# Side-chain replacements in a minibinder for a bacterial monooxygenase family protein

The target, an antibiotic biosynthesis monooxygenase family protein from Pseudomonadota, possibly a single domain of it: MSPHVIETVLFKLKDGITKDAFVETLDAANRFITSCPGFIARRLSCTADGTWIEHIEWESMDHAKAAAAQIGSNSDASAMVQAISGESVTLMHSDLAVSIG

The starting design, a 93-residue minibinder: SFEERLEELKRDIRELLRMIRELERRIRETGVSEDLLREIRRVRRKTEELRRAVIENPFPRVIRANENRFYTLKYQYTVVYFDFRGALRRAAQ

Structure prediction before any mutation:
């Protein structure tokens, strides 16, 4: 049985984008993300020095790949993506080994 | 397959650069806005950096490391694509 997959994205915001302005983009982005097949959970957090950490749990790697293929044409996610400094992005997928909570 | 996804991303980047250069030419020729010209040139520079990272550098053989690098670069492509779309919208106003 394939493990669940964790999508982790580290990023900073573009210069001039405030935390509050970025948070305002998230309701629409969440409509897209939660509608994707295989979505389980999302946690989004920010360090004191402005690094954002995206943590999405997917049922499988195929589900994560399908969502990645759709985000670039999705209007609900566009404001969130436009706020991100593209060159700051690091994305990784990992196999969920343990979940406690 | 990964190879098919990679070739698709390469094609997308080449097409995006073509569109960016055409928009830059139109903005320069019409004299619409120096701010807009700076914006599209910034988008072009970021997209050219992405082209070098995706097209001119080989991907490593480690499969999971390839996937992470690929999806990082695809996300960066998505950001510059939306930056271009924003510039295109402003040029139309």
């Amino acid at each position: 049985m394939s493990p669940h997959v964790i999508e982790t994205v580290l990023f900073k915001l573009k210069d001039g984008i405030t935390k509050d302005a970025f948070v305002e983009t998230l309701d629409a982005a969440n409509r897209f993300i939660t509608s994707c097949p295989g979505f389980i959970a999302r946690r989004l957090s920010c360090t004191a020095d402005g690094t954002w950490i995206e943590h999405i749990e997917w049922e499988s790697m195929d589900h994560a790949k399908a969502a990645a293929a759709q985000i670039g044409s999705n209007s609900d996610a566009s404001a969130m993506v436009q706020a991100i400094s593209g060159e700051s992005v690091t994305l990784m997928h990992s196999d969920l080994a343990v979940s406690i909570g | 397959s990964f190879e098919e996804r990679l070739e698709e991303l390469k094609r997308d980047i080449r097409e995006l650069l073509r569109m960016i250069r055409e928009l830059e030419r139109r903005i320069r020729e019409t004299g619409v806005s120096e701010d807009l010209l700076r914006e599209i040139r910034r988008v072009r520079r970021k997209t050219e950096e992405l082209r070098r990272a995706v097209i001119e550098n080989p991907f490593p053989r480690v499969i999971r490391a390839n996937e992470n690098r690929f999806y990082t670069l695809k996300y960066q492509y998505t950001v510059v694509y939306f930056d271009f779309r924003g510039a295109l919208r402003r040029a139309a106003q």

The site combined target strand residues, including L91, M92 and H93, with helical residues such as K65, A68 and V81 and loop residues such as K14, I84 and V89. The binder lay against it mainly with its third helix, which held every replaced position unless noted.

All structures and outcomes here reflect a prediction model's reading of the interface, and none was measured in a lab. Each candidate was built from and compared with the baseline, the best design up to that point.

## R64E, N68L and V79D

Together, R64E, N68L and V79D were computed to be highly unfavorable. The candidate had no reliable pose, so its contacts could not be read. In the baseline, binder R64 formed a salt bridge with target D95, R64 and N68 hydrogen-bonded to the backbone of target H93, and V79 rested on target V81 and G86. Putting acids beside an aspartate and on a nonpolar patch may have been costly, as may losing the N68 amide.

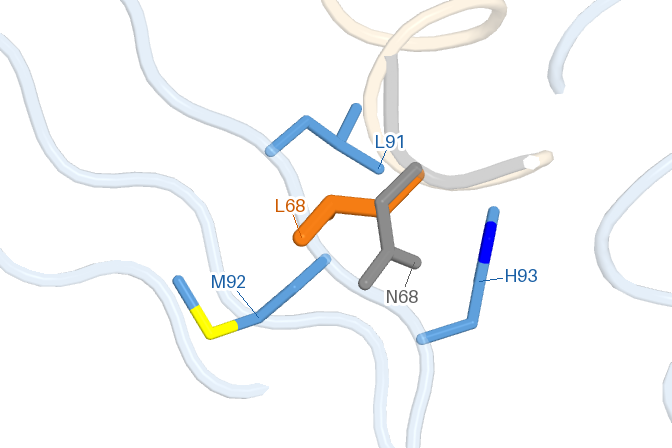
N68L near target L91, M92 and H93, with the variant laid onto the earlier pose, the old side chain gray, the new one orange and the target blue. These views use one predicted model apiece and draw its polar contacts as dashes; the text counts only contacts that most of the models share.

## Y71V and Y81I

The pair Y71V and Y81I left predicted binding about the same. Binder Y71 had spanned target M61, K65, A68, L91 and H93, whereas valine reached only L91 and H93. Binder I81 lost the tyrosine's faint touch on target G72, and R64 lost its polar links. New contacts may have compensated, including binder V79 against target I84 and a hydrogen bond from binder R85 to the target G72 backbone.

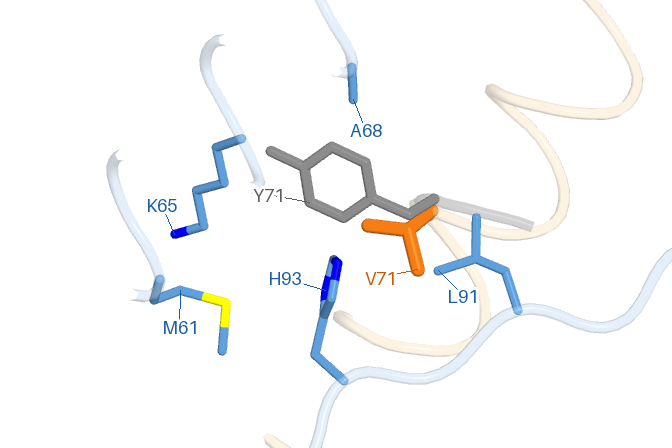
Y71V with target M61, K65, A68, L91 and H93.

## R64Y

With R64Y, the binder was predicted to bind more tightly. Tyrosine gave up the salt bridge to target D95 and the hydrogen bond to the H93 backbone, and found no lasting contact of its own. Further along the helix, binder Y75 gained packing against target V9. The contacts offered no clear explanation, though they suggested that the salt bridge was dispensable. This candidate became the baseline.

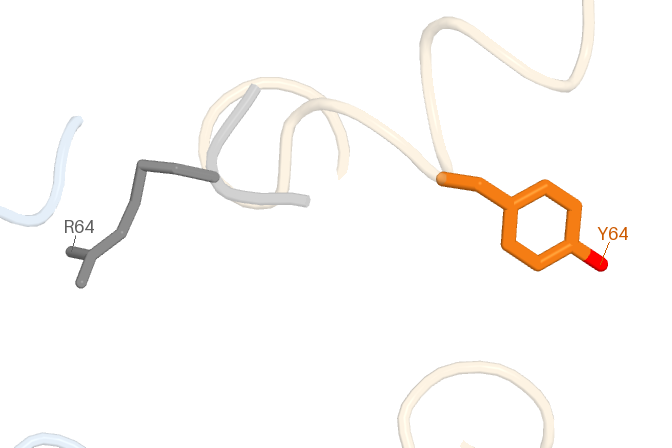
R64Y, with the old binder laid onto the new pose and no target residue near enough to draw.

## G86A

G86A was computed to be roughly neutral. The binder's glycine had made no consistent contact, and alanine only grazed target Q82. Alanine generally suits a helix better than glycine, but that brought no evident benefit here, and the baseline stood.

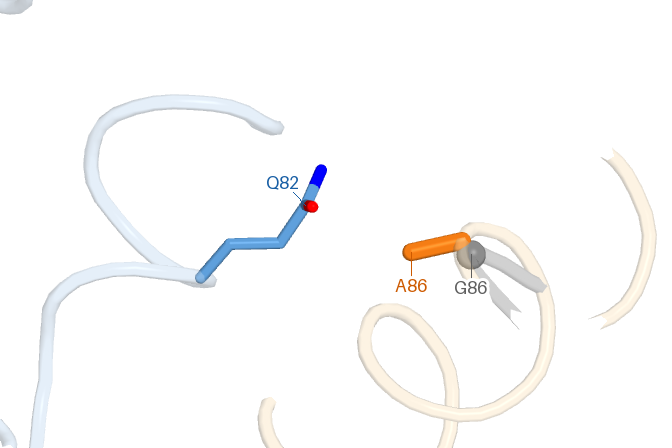
G86A beside target Q82.

## E39Q, K74L and G86A

Combining E39Q, in the second helix, with K74L and G86A was expected to help. Binder position 39 stayed clear of the target, and A86 again brushed target Q82. Binder L74 packed against target A68 as lysine had, while binder Y75 lost touch with target L91. An uncharged leucine plausibly suited the alanine surface better, but its effect was not isolated. All three replacements were carried forward.

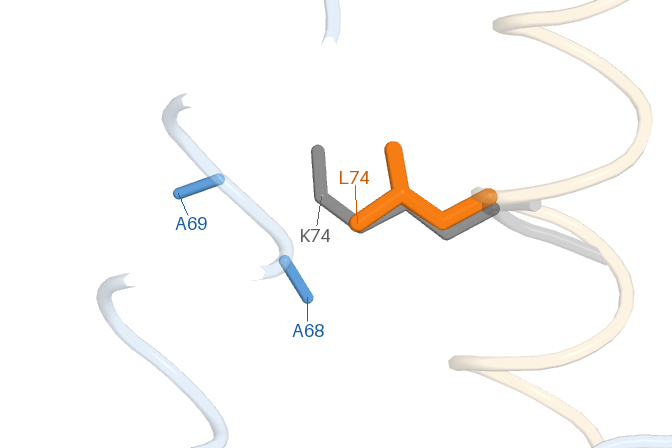
K74L with target A68 and A69.

## L74V

L74V was predicted to bind more weakly. Valine lost leucine's contact with target A68, and nearby binder Y71 came away from target A68 and L91. The shorter side chain probably could not bridge the gap, so nonpolar character alone seemed insufficient here.

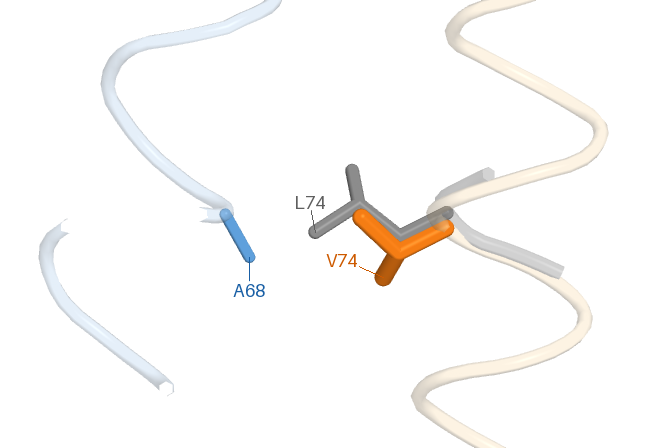
L74V beside target A68.

## Y64R and L74F

Making Y64R and L74F together was computed to be favorable. The restored binder R64 only skimmed target H93 and D95, without recovering its salt bridge. Binder F74 covered target A69 as well as A68. A broad ring lying over small alanines was a plausible source of the gain, especially as removing arginine had been favored earlier, but L74F was never tested alone. Both replacements entered the baseline.

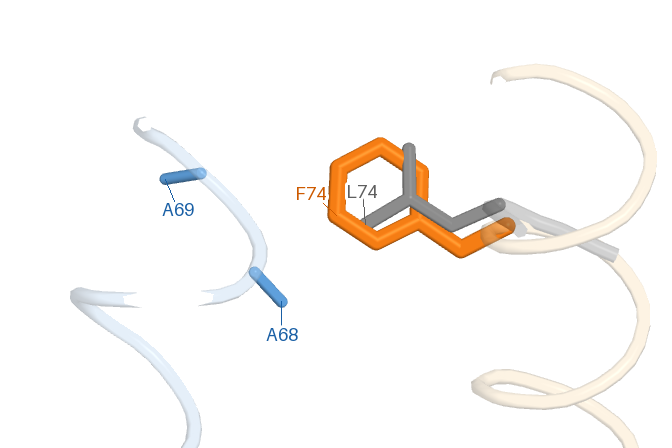
L74F with target A68 and A69.

## T72S, V79E and D83E

The set T72S, V79E and D83E was expected to hurt badly, and the model could not place the binder with confidence. In the baseline, binder T72 hydrogen-bonded to the target L91 backbone, V79 sat on target V81 and G86, and D83 paired with target K14. Serine kept a hydroxyl and E83 kept a charge, leaving the acid at 79 as the most drastic change. It was a likely culprit, though an unproven one.

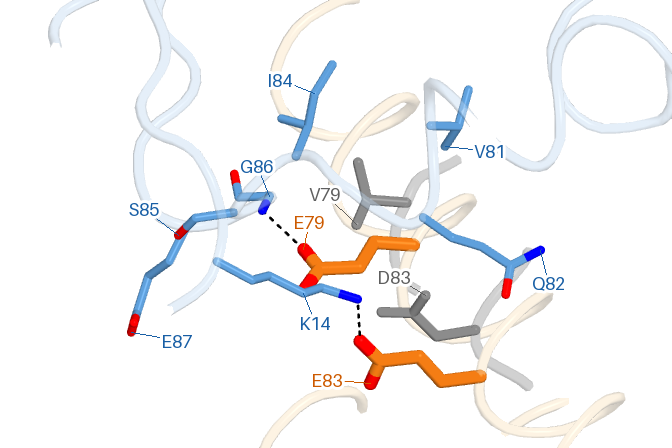
V79E and D83E among target residues including K14, V81, Q82 and G86.

## D83N

Predicted binding hardly moved with D83N. The binder's salt bridge to target K14 became a hydrogen bond, and asparagine also packed against target Q82. A neutral polar partner apparently served the lysine about as well as a charged one. The baseline kept D83.

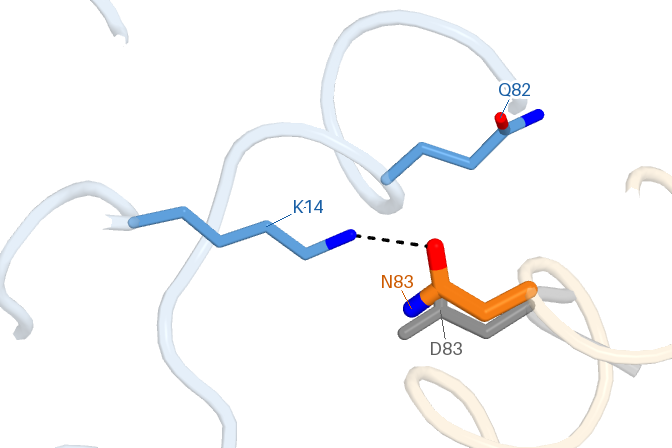
D83N with target K14 and Q82.

## Y71V, Y75L and F82Y

A candidate carrying Y71V, Y75L and F82Y was predicted to bind far more weakly. Binder V71 lost target M61 and K65, L75 lost target V9 and I84, and Q76 pulled away from target G86. Binder Y82 gained hydrogen bonds to the backbone of target I71, G72 and N74, yet these did not rescue the combination. Shrinking both central aromatics may have outweighed them, or the added hydroxyl may itself have been a poor fit.

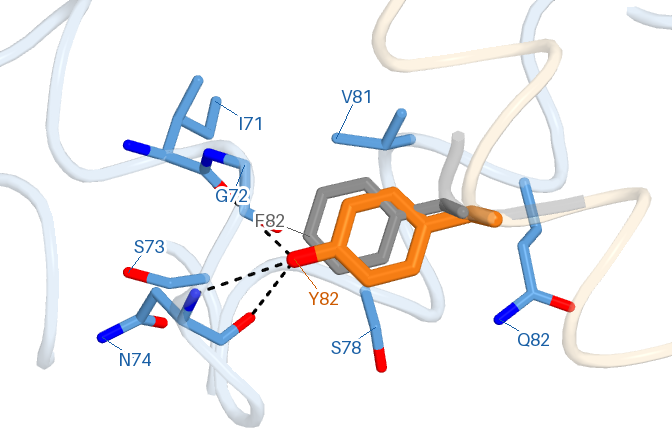
F82Y with target residues including I71, G72, N74, S78 and V81.

## Y75I

On its own, Y75I was computed to be unfavorable. Isoleucine retained target V9, V89 and L91 but lost I84, which binder V79 picked up. Binder F74 also slipped off target A69. Isoleucine branches close to the backbone, and that shape may have fitted this nonpolar patch awkwardly enough to shift its neighbor.

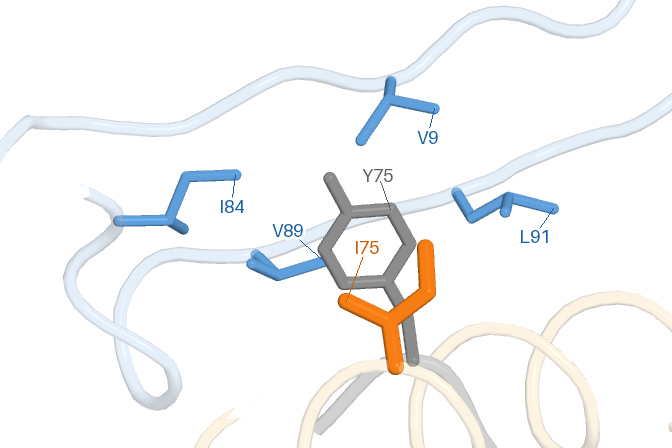
Y75I with target V9, I84, V89 and L91.

## N68I, T72L and Q76Y

Introducing N68I, T72L and Q76Y was expected to do substantial harm, and no dependable pose emerged. The original binder residues had hydrogen-bonded to the target backbone: N68 to H93, T72 to L91, and Q76 to G86 and V89. Exposed backbone along a strand needs polar partners, and covering it with larger, greasier side chains probably left those needs unmet. The individual costs could not be separated.

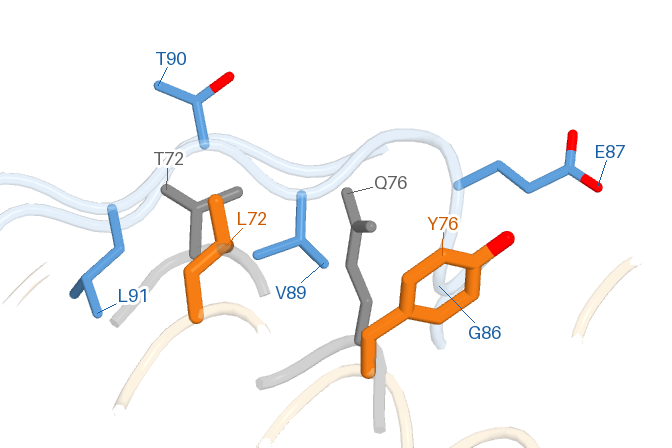
Q76Y and T72L beside target G86, E87, V89, T90 and L91.

## D83N and R89Q

Pairing D83N with R89Q was computed to make little difference. Binder N83 again hydrogen-bonded to target K14 and leaned on Q82. Binder R89 had only just reached target Q82, and glutamine made no persistent contact. Since D83N alone had also been neutral, the arginine seemed to contribute little.

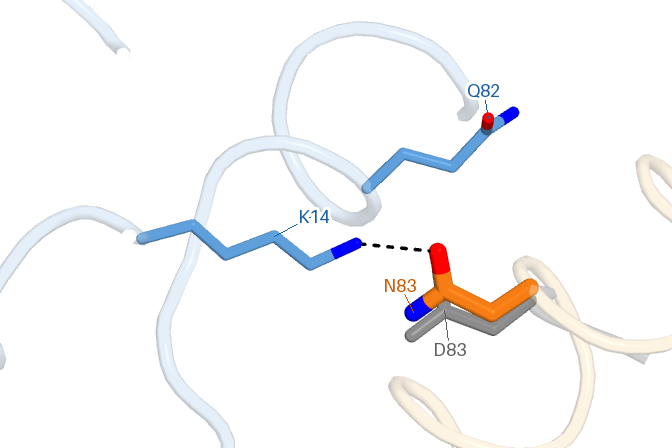
D83N alongside target K14 and Q82.

## Y75F

Y75F was expected neither to help nor to hurt. Phenylalanine kept the packing against target I84, V89 and L91 and lost only V9. The tyrosine hydroxyl therefore looked unnecessary on this hydrocarbon surface, though the baseline retained it.

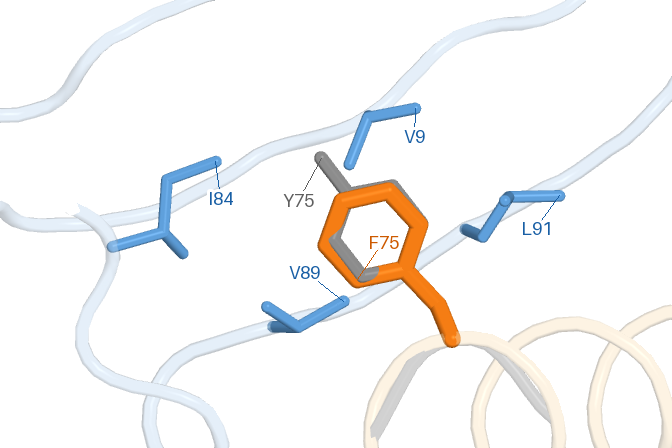
Y75F with target V9, I84, V89 and L91.

## Y71M, F74M and A86I

Much weaker binding was predicted for Y71M, F74M and A86I together. Binder M71 no longer reached target M61, M74 lost both target A68 and A69, and Y75 lost target V9. Binder I86 settled against target Q82. Flexible methionines may have been poor substitutes for the adjacent rings, although a cost from the bulkier I86 could not be excluded.

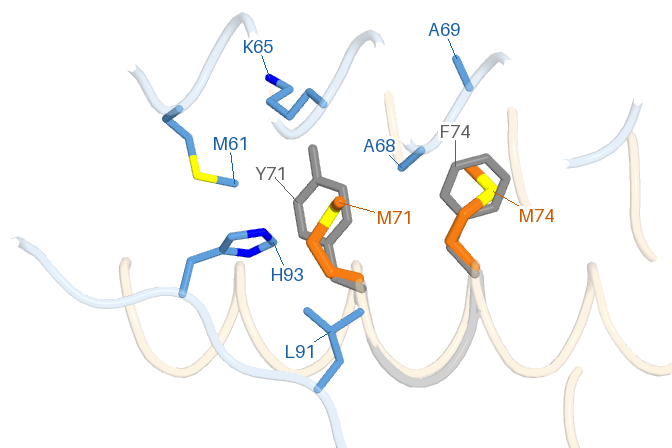
Y71M and F74M with target M61, K65, A68, A69, L91 and H93.

## R42P, R64Q and Y71V

The combination of R42P, R64Q and Y71V was computed to be unfavorable. Proline removed the salt bridge from binder R42 to target E87 and may have distorted the second helix, where it sat. Binder Q64 remained marginal, grazing target H93 and S94, while V71 again gave up target M61 and K65. Binder F74 also lost target A69, and Q76 lost target G86. No single replacement could be blamed.

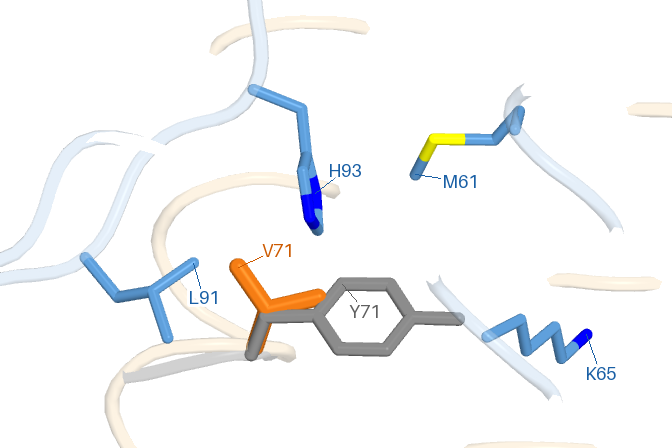
Y71V with target M61, K65, L91 and H93.

## Y75M

With Y75M, predicted binding stayed close to the baseline's. Of the tyrosine's partners, methionine kept only target V89. Binder V79 gained target I84, and Q76 lost its hydrogen bond to the target G86 backbone. The contacts did not explain why methionine fared better than isoleucine, which had kept more of them. Its unbranched chain may simply have been easier to accommodate.

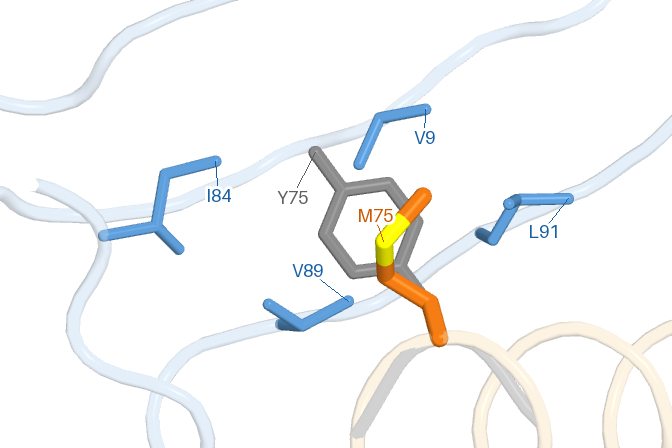
Y75M with target V9, I84, V89 and L91.

## Y71K

Y71K was expected to hurt. Lysine still lay against target L91 and H93 and added a hydrogen bond to H93, but it lost M61 and K65. Binder F74 left target A68, and Q76 left target G86. A positive charge near target K65 may have been unwelcome, since neutral valine had lost the same direct contacts yet been tolerated in the early pairing with Y81I.

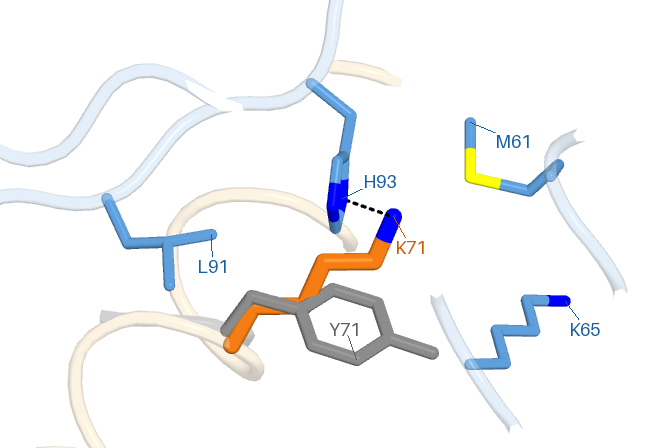
Y71K with target M61, K65, L91 and H93.

## E8Q, Y71L and T72L

Taken together, E8Q, Y71L and T72L were predicted to weaken binding sharply. In the first helix, binder Q8 lost the salt bridge to target K65, although binder E67 formed one instead. Binder L71 lost target M61 and L91. Binder L72 packed on target V89 and L91 in place of threonine's backbone hydrogen bond, and Q76 lost its own bond to the target V89 backbone. New contacts from binder R64 to target M61 and binder N68 to target H93 apparently could not offset the loosened hold on the strand.

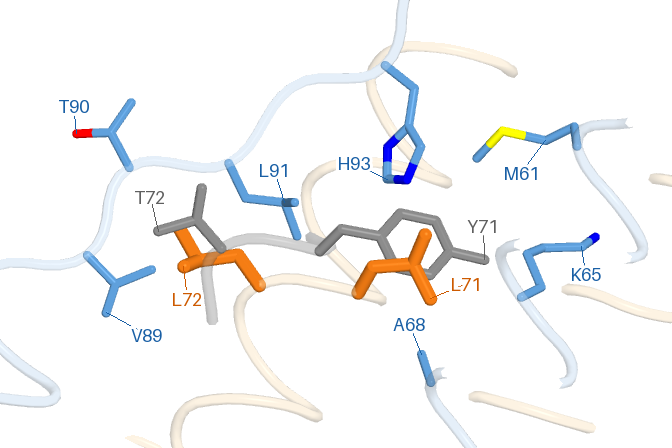
Y71L and T72L with target residues including M61, K65, V89, L91 and H93.

## The best design

The best design overall was the one produced by Y64R and L74F. It differed from the start by E39Q, K74F and G86A, had a confidently modelled interface, and was predicted to bind far more tightly.

Its sequence: SFEERLEELKRDIRELLRMIRELERRIRETGVSEDLLRQIRRVRRKTEELRRAVIENPFPRVIRANENRFYTLFYQYTVVYFDFRAALRRAAQ

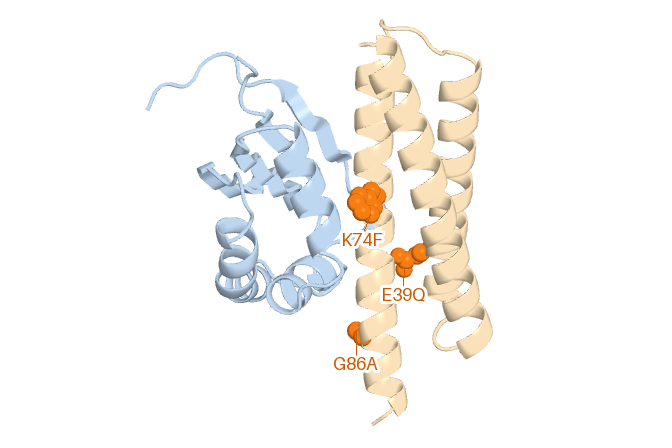
The whole final complex, with the target pale blue, the binder pale orange and the side chains that differ from the start shown as orange spheres.

## What this target wants from a binder

The predictions favored a helix with broad nonpolar side chains next to a row of polar ones. At binder position 74, phenylalanine over target A68 and A69 featured in the best design, and valine appeared too short. At 71, tyrosine spanning target M61, K65, L91 and H93 was the safest choice. Lysine was disfavored there, and valine held level in only one combination. Position 75, facing target V9, I84, V89 and L91, accepted tyrosine, phenylalanine or methionine better than isoleucine. Binder V79 and F82 completed the nonpolar face around target V81.

The predictions also favored keeping binder N68, T72 and Q76 as hydrogen-bond partners for the target backbone from G86 to H93. They argued against hydrophobic replacements in that row, acids at 79, and removing several rings at once, although this evidence came entirely from combined replacements.

Charge pairs around the edge looked more flexible. Binder 83 could meet target K14 with aspartate or asparagine, and binder 64 did not need a salt bridge to target D95. The pairings of binder E8 with target K65 and binder R42 with target E87 remained in the best design, but neither was tested alone.